The target is osmotin, a thaumatin-like protein from Pleurotus ostreatus.

Target sequence: MQFSLKLLAIAFAIFPSALADRTFVININNDCPSDVPLFINAAFDSIIPRGAGVTKTFPENFSGLIYSTANGGLGTGRLVTSAGFHLEDDYYYILKDETHFNMGVTVSPQAAAANGFCPKLSCETADCTGVFPLSQQPLSFPPPGDSPPAPPLAECPGANSGFTVTFCPTQAFPPDADI

Starting minibinder sequence: MKMSKEELKKKFEIMMDYFKKNNPELYKKLVMFYGNASSKPVDEEYLQEVVKDIKSIQLAYLKEQ

The predicted pose of the binder on its target:
């Protein structure tokens, strides 16, 4: 009986979109003073030219890290600042390796910030706050509720279907990374 | 046995020289991304991982051709 009700509810919403998983569009902009390599979950994706961007589409089950290895980073996600996502719950965060700050990163939802939801996240200096250190990288996520998750985890629920990730929002690499 | 730091630096330099000769467009980008990798005070593990990342980039470029 419960399963029949679920099927009937799906039938009342007989649009393909009612049965389809959500997708998210993530714009990744390179404001660094050079071209940068883009990595997603330890896989090289592309080279983003200086001042340009790429658009990526993700299914809602995407969970992982988006980052660049320029200025002393590693493709494994070590020695970088990463934009982190757990899209099925609308979660996003910044993950920062406390041993090396290769570049600044911002993450902005498409939807406007309201009631503690959908904040712009920013890490523009080596001592930035409001981030997960790599040693405390989230491996699991709390179930969503009516209140925003505890910082440094962020949530943009509802109609949000996109984010903008910006590498080097200060248009420079950090000075110490020159080594 | 792991390679010594000196052997890893030589491997990195040989690989960069190969790109300089055989794919100068890609070489310019790799220098921009990793040009100081062999001079970093980071251990041998760092240099090993940079070499792996460069190979991944090379493979992606070959597939695009």
């Amino acid at each position: 009986m419960q399963f029949s009700l679920k099927l009937l509810a799906i039938a009342f919403a007989i649009f393909p979109s009612a049965l389809a998983d959500r997708t998210f569009v993530i714009n990744i902009n390179n404001d660094c003073p050079s071209d940068v390599p883009l990595f997603i979950n330890a896989a090289f994706d592309s080279i983003i030219p200086r001042g340009a961007g790429v658009t990526k589409t993700f299914p809602e089950n995407f969970s992982g890290l988006i980052y660049s290895t320029a200025n002393g980073g590693l493709g494994t996600g070590r020695l970088v600042t990463s934009a982190g996502f757990h899209l099925e719950d609308d979660y996003y965060y910044i993950l920062k390796d406390e041993t090396h700050f290769n570049m600044g990163v911002t993450v902005s939802p498409q939807a406007a910030a309201a009631n503690g939801f959908c904040p712009k996240l920013s890490c523009e200096t080596a001592d930035c706050t409001g981030v997960f250190p790599l040693s405390q990288q989230p491996l699991s996520f709390p179930p969503p509720g009516d209140s925003p998750p505890a910082p440094p985890l962020a949530e943009c629920p509802g109609a949000n279907s996109g984010f903008t990730v910006t590498f080097c929002p200060t248009q420079a690499f950090p000075p110490d990374a020159d080594i | 046995m792991k390679m010594s730091k000196e052997e890893l630096k030589k491997k990195f330099e040989i690989m960069m020289d190969y790109f300089k000769k055989n794919n100068p467009e890609l070489y310019k980008k790799l220098v921009m991304f990793y040009g100081n990798a062999s001079s970093k005070p980071v251990d041998e593990e760092y240099l090993q991982e940079v070499v792996k990342d460069i190979k991944s980039i090379q493979l992606a470029y070959l597939k695009e051709q």

Every structure and outcome here reflects how a computer model sees the interface, and none comes from an experiment.

The first round makes four swaps in the binder's third helix: Y46K, S56E, I57T and A60L. Together they are predicted to destabilize the complex severely. In the starting design, Y46 rests against target L74 and L79, while I57 and A60 meet target F44, which S56 only grazes. The variant has no reliable placement on the target. Putting charged and polar groups beside these greasy residues is a plausible cause, though no single swap can be blamed.

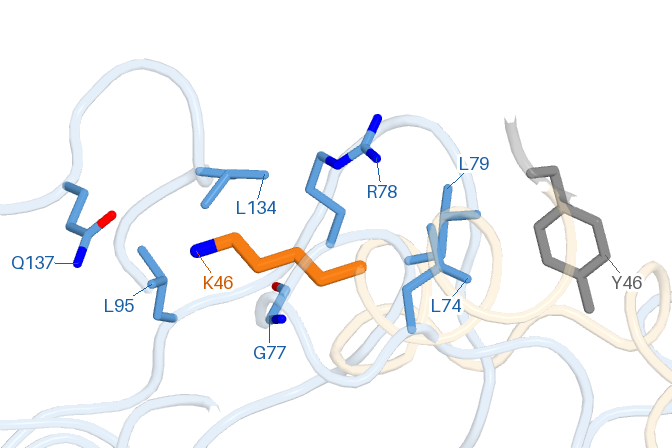
Y46K overlaid on the earlier pose near target L74, R78 and L79, with the old side chain gray, the new one orange and target residues blue. Dashes in these pictures mark polar contacts in a single prediction; the text counts only contacts that most of the models share.

Round two tries P41A in a binder loop, and the swap is predicted to be helpful. Neither residue keeps steady contact with the target, but binder Y46 now reaches target I179. Removing proline's rigid ring may let the loop settle differently, although the contacts cannot establish that. This variant becomes the current lead.

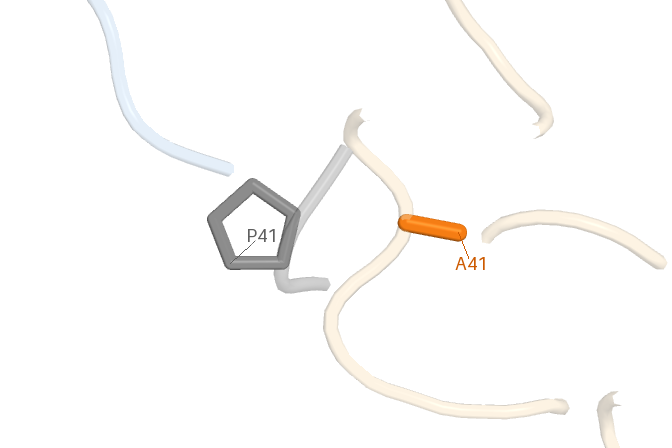
P41A, with the old binder overlaid on the new pose and no target residue close enough to draw.

Round three combines Y34H in the second helix with D53K in the third. The pair is predicted to be very harmful. In the current lead, Y34 hydrogen-bonds to target T69, and D53 lies against target F39 while hydrogen-bonding to the backbone of G75. Histidine has less reach than tyrosine, and lysine cannot accept a hydrogen bond as aspartate does. Either change might explain why the model cannot dock this variant with confidence.

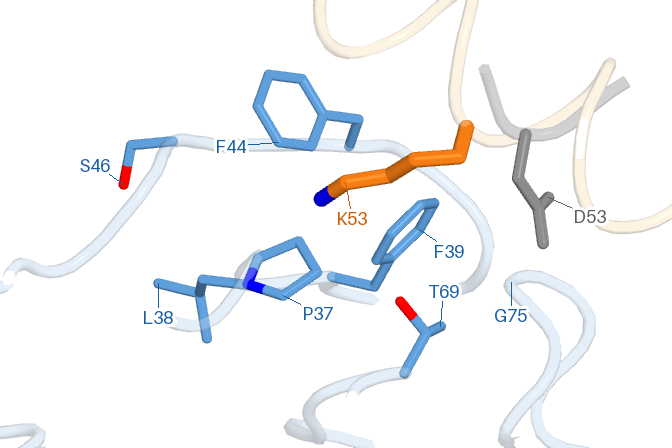
D53K overlaid on the earlier pose, near target F39, T69 and G75.

In round four, N23E in a loop accompanies N36K in the second helix, and they are predicted to stabilize the complex. Position 23 has no lasting target contact either way. N36 had none, but K36 forms a salt bridge with target D176, while binder Y46 loses touch with target G72. The new charge pair is the likeliest source of the gain, though it is not tested alone. Both swaps enter the current lead.

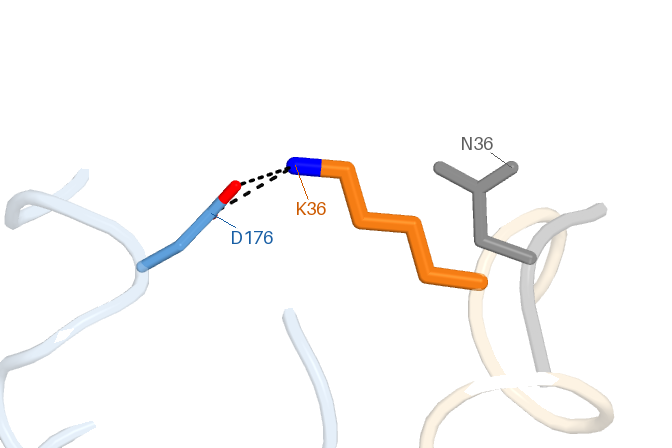
N36K beside target D176.

Round five places two tyrosines in the third helix, E49Y and D53Y. A large destabilization is predicted. E49 had leaned on target L74, and D53 had met F39 and the G75 backbone; now no trustworthy pose emerges. The rings may be too bulky here, and D53Y also removes a compact hydrogen-bond acceptor.

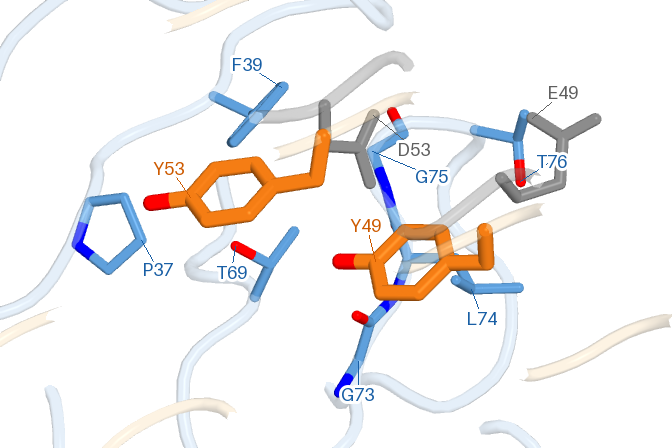
D53Y and E49Y overlaid on the earlier pose, near target F39, L74 and G75.

V50Y and I57L, also in the third helix, make up round six and are predicted to do great harm. V50 only brushed target L74, and I57 sat against target F44. The variant finds no dependable position. Tyrosine may crowd the space valine occupied, or leucine's different branching may fit F44 poorly.

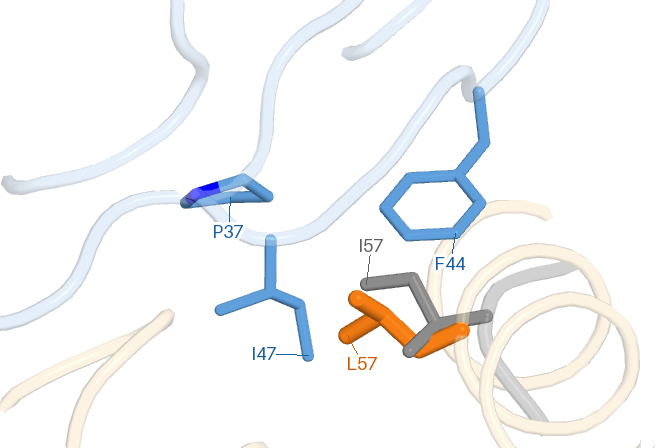
I57L overlaid on the earlier pose, near target P37, F44 and I47.

Round seven tests D53P alone. It is predicted to destabilize the complex greatly, leaving the binder's placement uncertain. Proline cannot reproduce aspartate's hydrogen bond to the target G75 backbone, and it tends to disrupt helices. This result isolates position 53 as sensitive, but does not separate the lost bond from helix distortion.

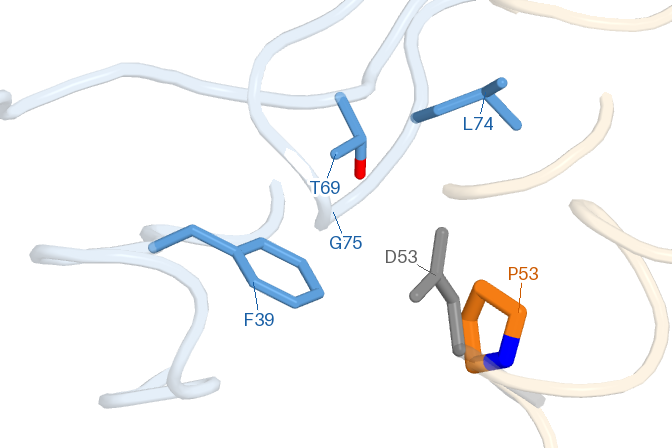
D53P overlaid on the earlier pose, near target F39, L74 and G75.

Round eight brings A37F to the second helix, a swap predicted to be harmless but of no clear benefit. Alanine had no stable contact, whereas phenylalanine reaches target N71, G72, H100, A177 and D178. Binder M32 also picks up target S34. There is evidently room for a ring, but added contact does not guarantee a better prediction. The current lead keeps A37.

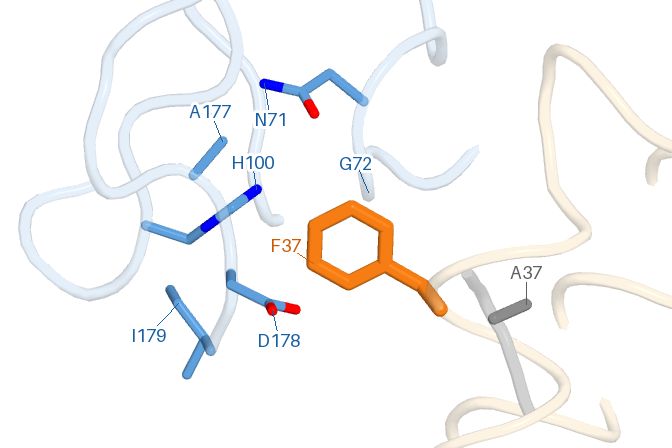
A37F among target N71, G72, H100, A177 and D178.

Round nine pairs M32F in the second helix with E45D in the third, and the prediction is that they are harmful. M32 touched target D35, while F32 touches S34 instead. E45 had a faint contact with target R78, which the shorter aspartate does not keep. Lost reach toward that positive charge, or a stiff ring on a polar loop, could be responsible, and both swaps are dropped.

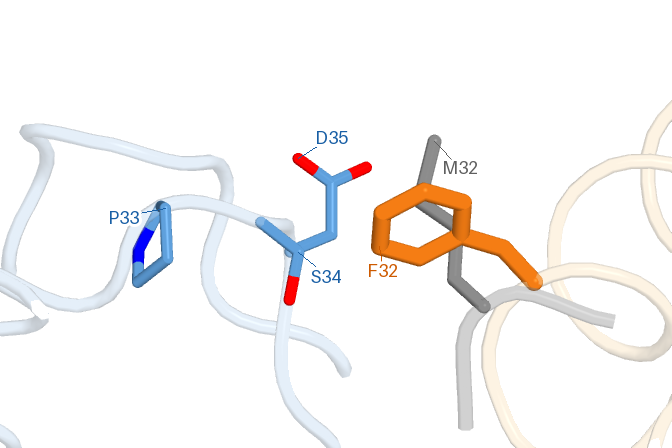
M32F beside target P33, S34 and D35.

For round ten, K40W in a loop joins A60S in the third helix. Predicted stability is essentially unchanged. K40 skimmed target N71 and G72, whereas tryptophan settles against both and adds I179. Serine keeps alanine's contact with target F44, and binder M32 again gains target S34. The extra contacts bring no net advantage, so the current lead stands.

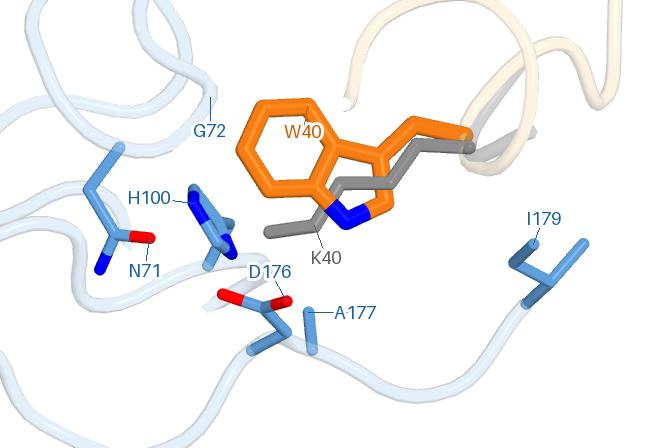
K40W near target N71, G72 and I179.

Round eleven introduces K29F and F33W in the second helix, plus I57F and A60V in the third. The set is predicted to be strongly destabilizing. F29 still touches target D35, but lysine's salt bridge to it is gone, as is the contact with I47. W33 keeps phenylalanine's contacts with target D35, V36, P37 and I47, adds A70 and hydrogen-bonds to the D35 backbone, while its own backbone bonds to those of N71 and G72. F57 spreads from target F44 to P37 and F39, and V60 stays on F44. The lost salt bridge or crowding near F44 may outweigh these additions.

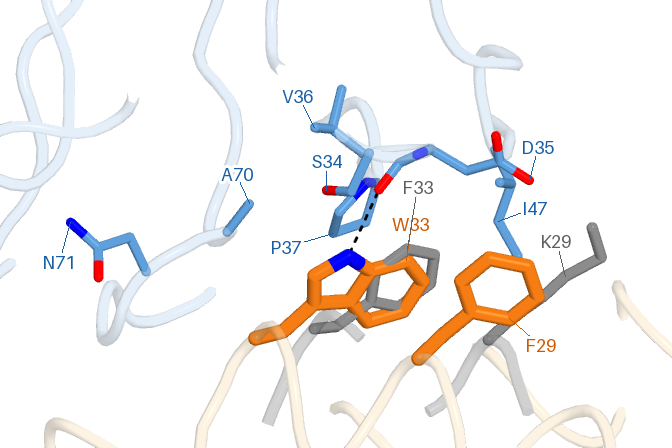
F33W and K29F near target D35, V36, P37, I47 and A70.

Round twelve combines F33W and A37F, which are predicted to stabilize the complex. W33 repeats the contacts it made in round eleven, including the hydrogen bond to the D35 backbone, which tryptophan's ring NH can donate and phenylalanine's ring cannot. F37 lies against target N71, G72, H100 and I179, where alanine had no hold. Binder K29 also nestles against D35 as M32 leaves it. Since A37F alone made little difference, the benefit probably comes from W33 or from the two rings together. The current lead adopts both.

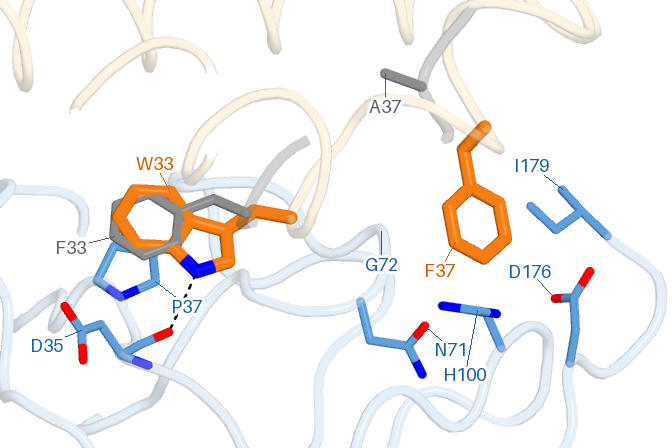
F33W and A37F near target D35, P37, N71, G72, H100 and I179.

Round thirteen swaps two residues of the second helix, Y34L and K36R. The predicted harm is large. Y34 both touched and hydrogen-bonded to target T69, and K36 touched target D176; the variant yields no convincing arrangement. Arginine preserves the positive charge, so suspicion falls more on the loss of tyrosine's ring and hydroxyl, though position 34 is never changed alone.

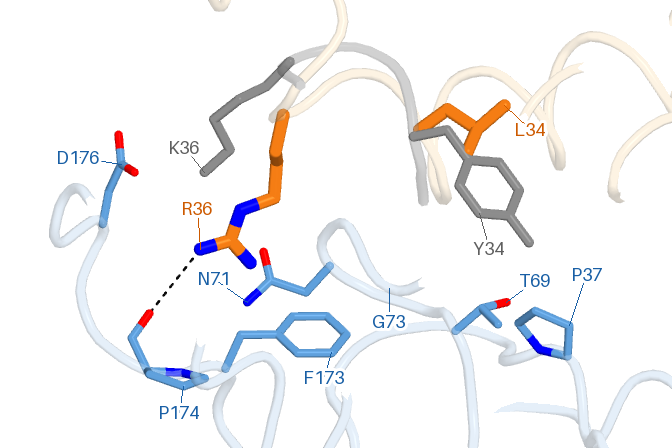
K36R and Y34L near target T69, N71 and D176.

In round fourteen, K36D and F37L are predicted to destabilize the complex. Position 36 loses target D176, as might be expected when like charges face each other. Leucine holds none of the ring's contacts with target N71, G72, H100 and I179. Either loss could contribute, and the current lead keeps K36 and F37.

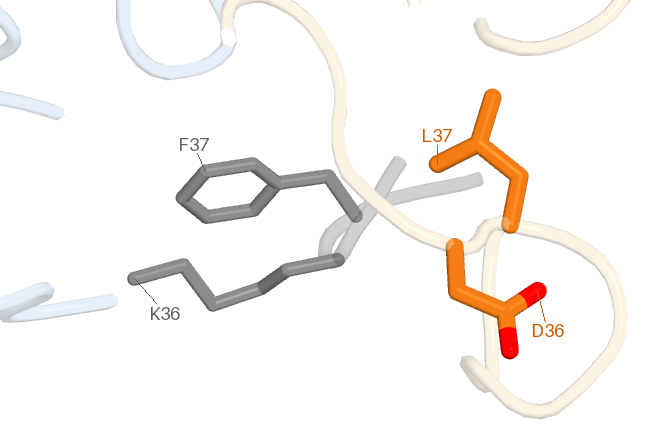
F37L and K36D, with the old binder overlaid on the new pose and no target residue close enough to draw.

Round fifteen combines S4T and D43T in loops with Q58Y and A60G in the third helix. These are predicted to be helpful. Positions 4, 43 and 58 have no persistent target contact before or after. G60 touches target F44 more lightly than alanine did, while binder I57 gains target F39. A smaller residue at 60 might let the helix sit differently, but the contacts do not clearly explain the gain. All four swaps are carried forward.

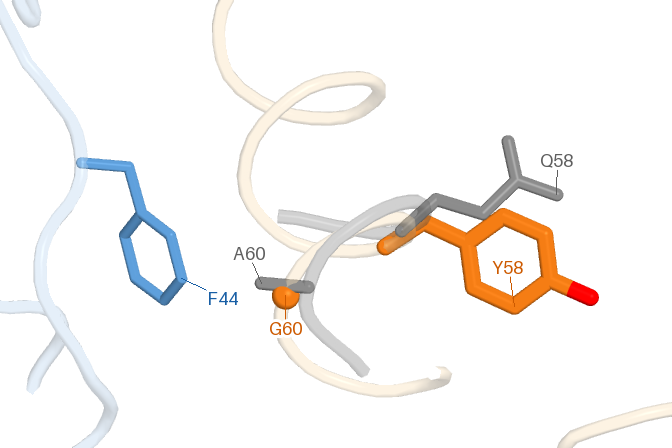
A60G and Q58Y, with target F44.

That variant is the best design overall. It carries S4T, N23E, F33W, N36K, A37F, P41A, D43T, Q58Y and A60G, and is predicted to form a far more stable complex than the starting design, with a confidently modelled interface.

Final minibinder sequence: MKMTKEELKKKFEIMMDYFKKNEPELYKKLVMWYGKFSSKAVTEEYLQEVVKDIKSIYLGYLKEQ

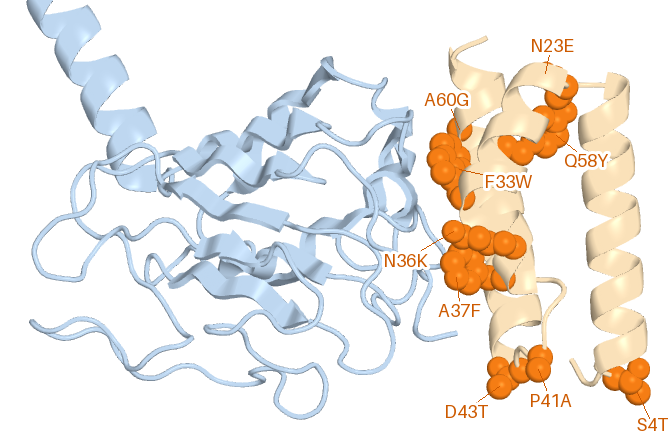
The whole final complex, with the target pale blue, the binder pale orange and side chains that differ from the start shown as orange spheres.

For this target, the predictions favor a second helix that combines aromatic rings with hydrogen bonding. Binder position 33 suits tryptophan, which covers target V36, P37, I47 and A70 and bonds to the D35 backbone. It is favored in company with phenylalanine at 37, against target N71, G72, H100 and I179. Tyrosine at 34 supplies a hydrogen bond to target T69, and lysine at 29 a salt bridge to D35, with M32 alongside target S34. Lysine also appears preferable to aspartate at 36, although its contact with target D176 is not a steady feature of the final model.

On the third helix, the predictions favor keeping the original contact residues: Y46 against target L74 and L79 and bonded to the G72 backbone, E49 on L74, D53 bonded to the G75 backbone, and I57 against F39 and F44. Small residues are tolerated at 60. Proline at 53 is the clearest thing to avoid. Variants that replace K29, Y34, Y46 or I57, or add bulk at 49, 50 or 53, also fare much worse in the predictions, though those swaps are only tested in combinations.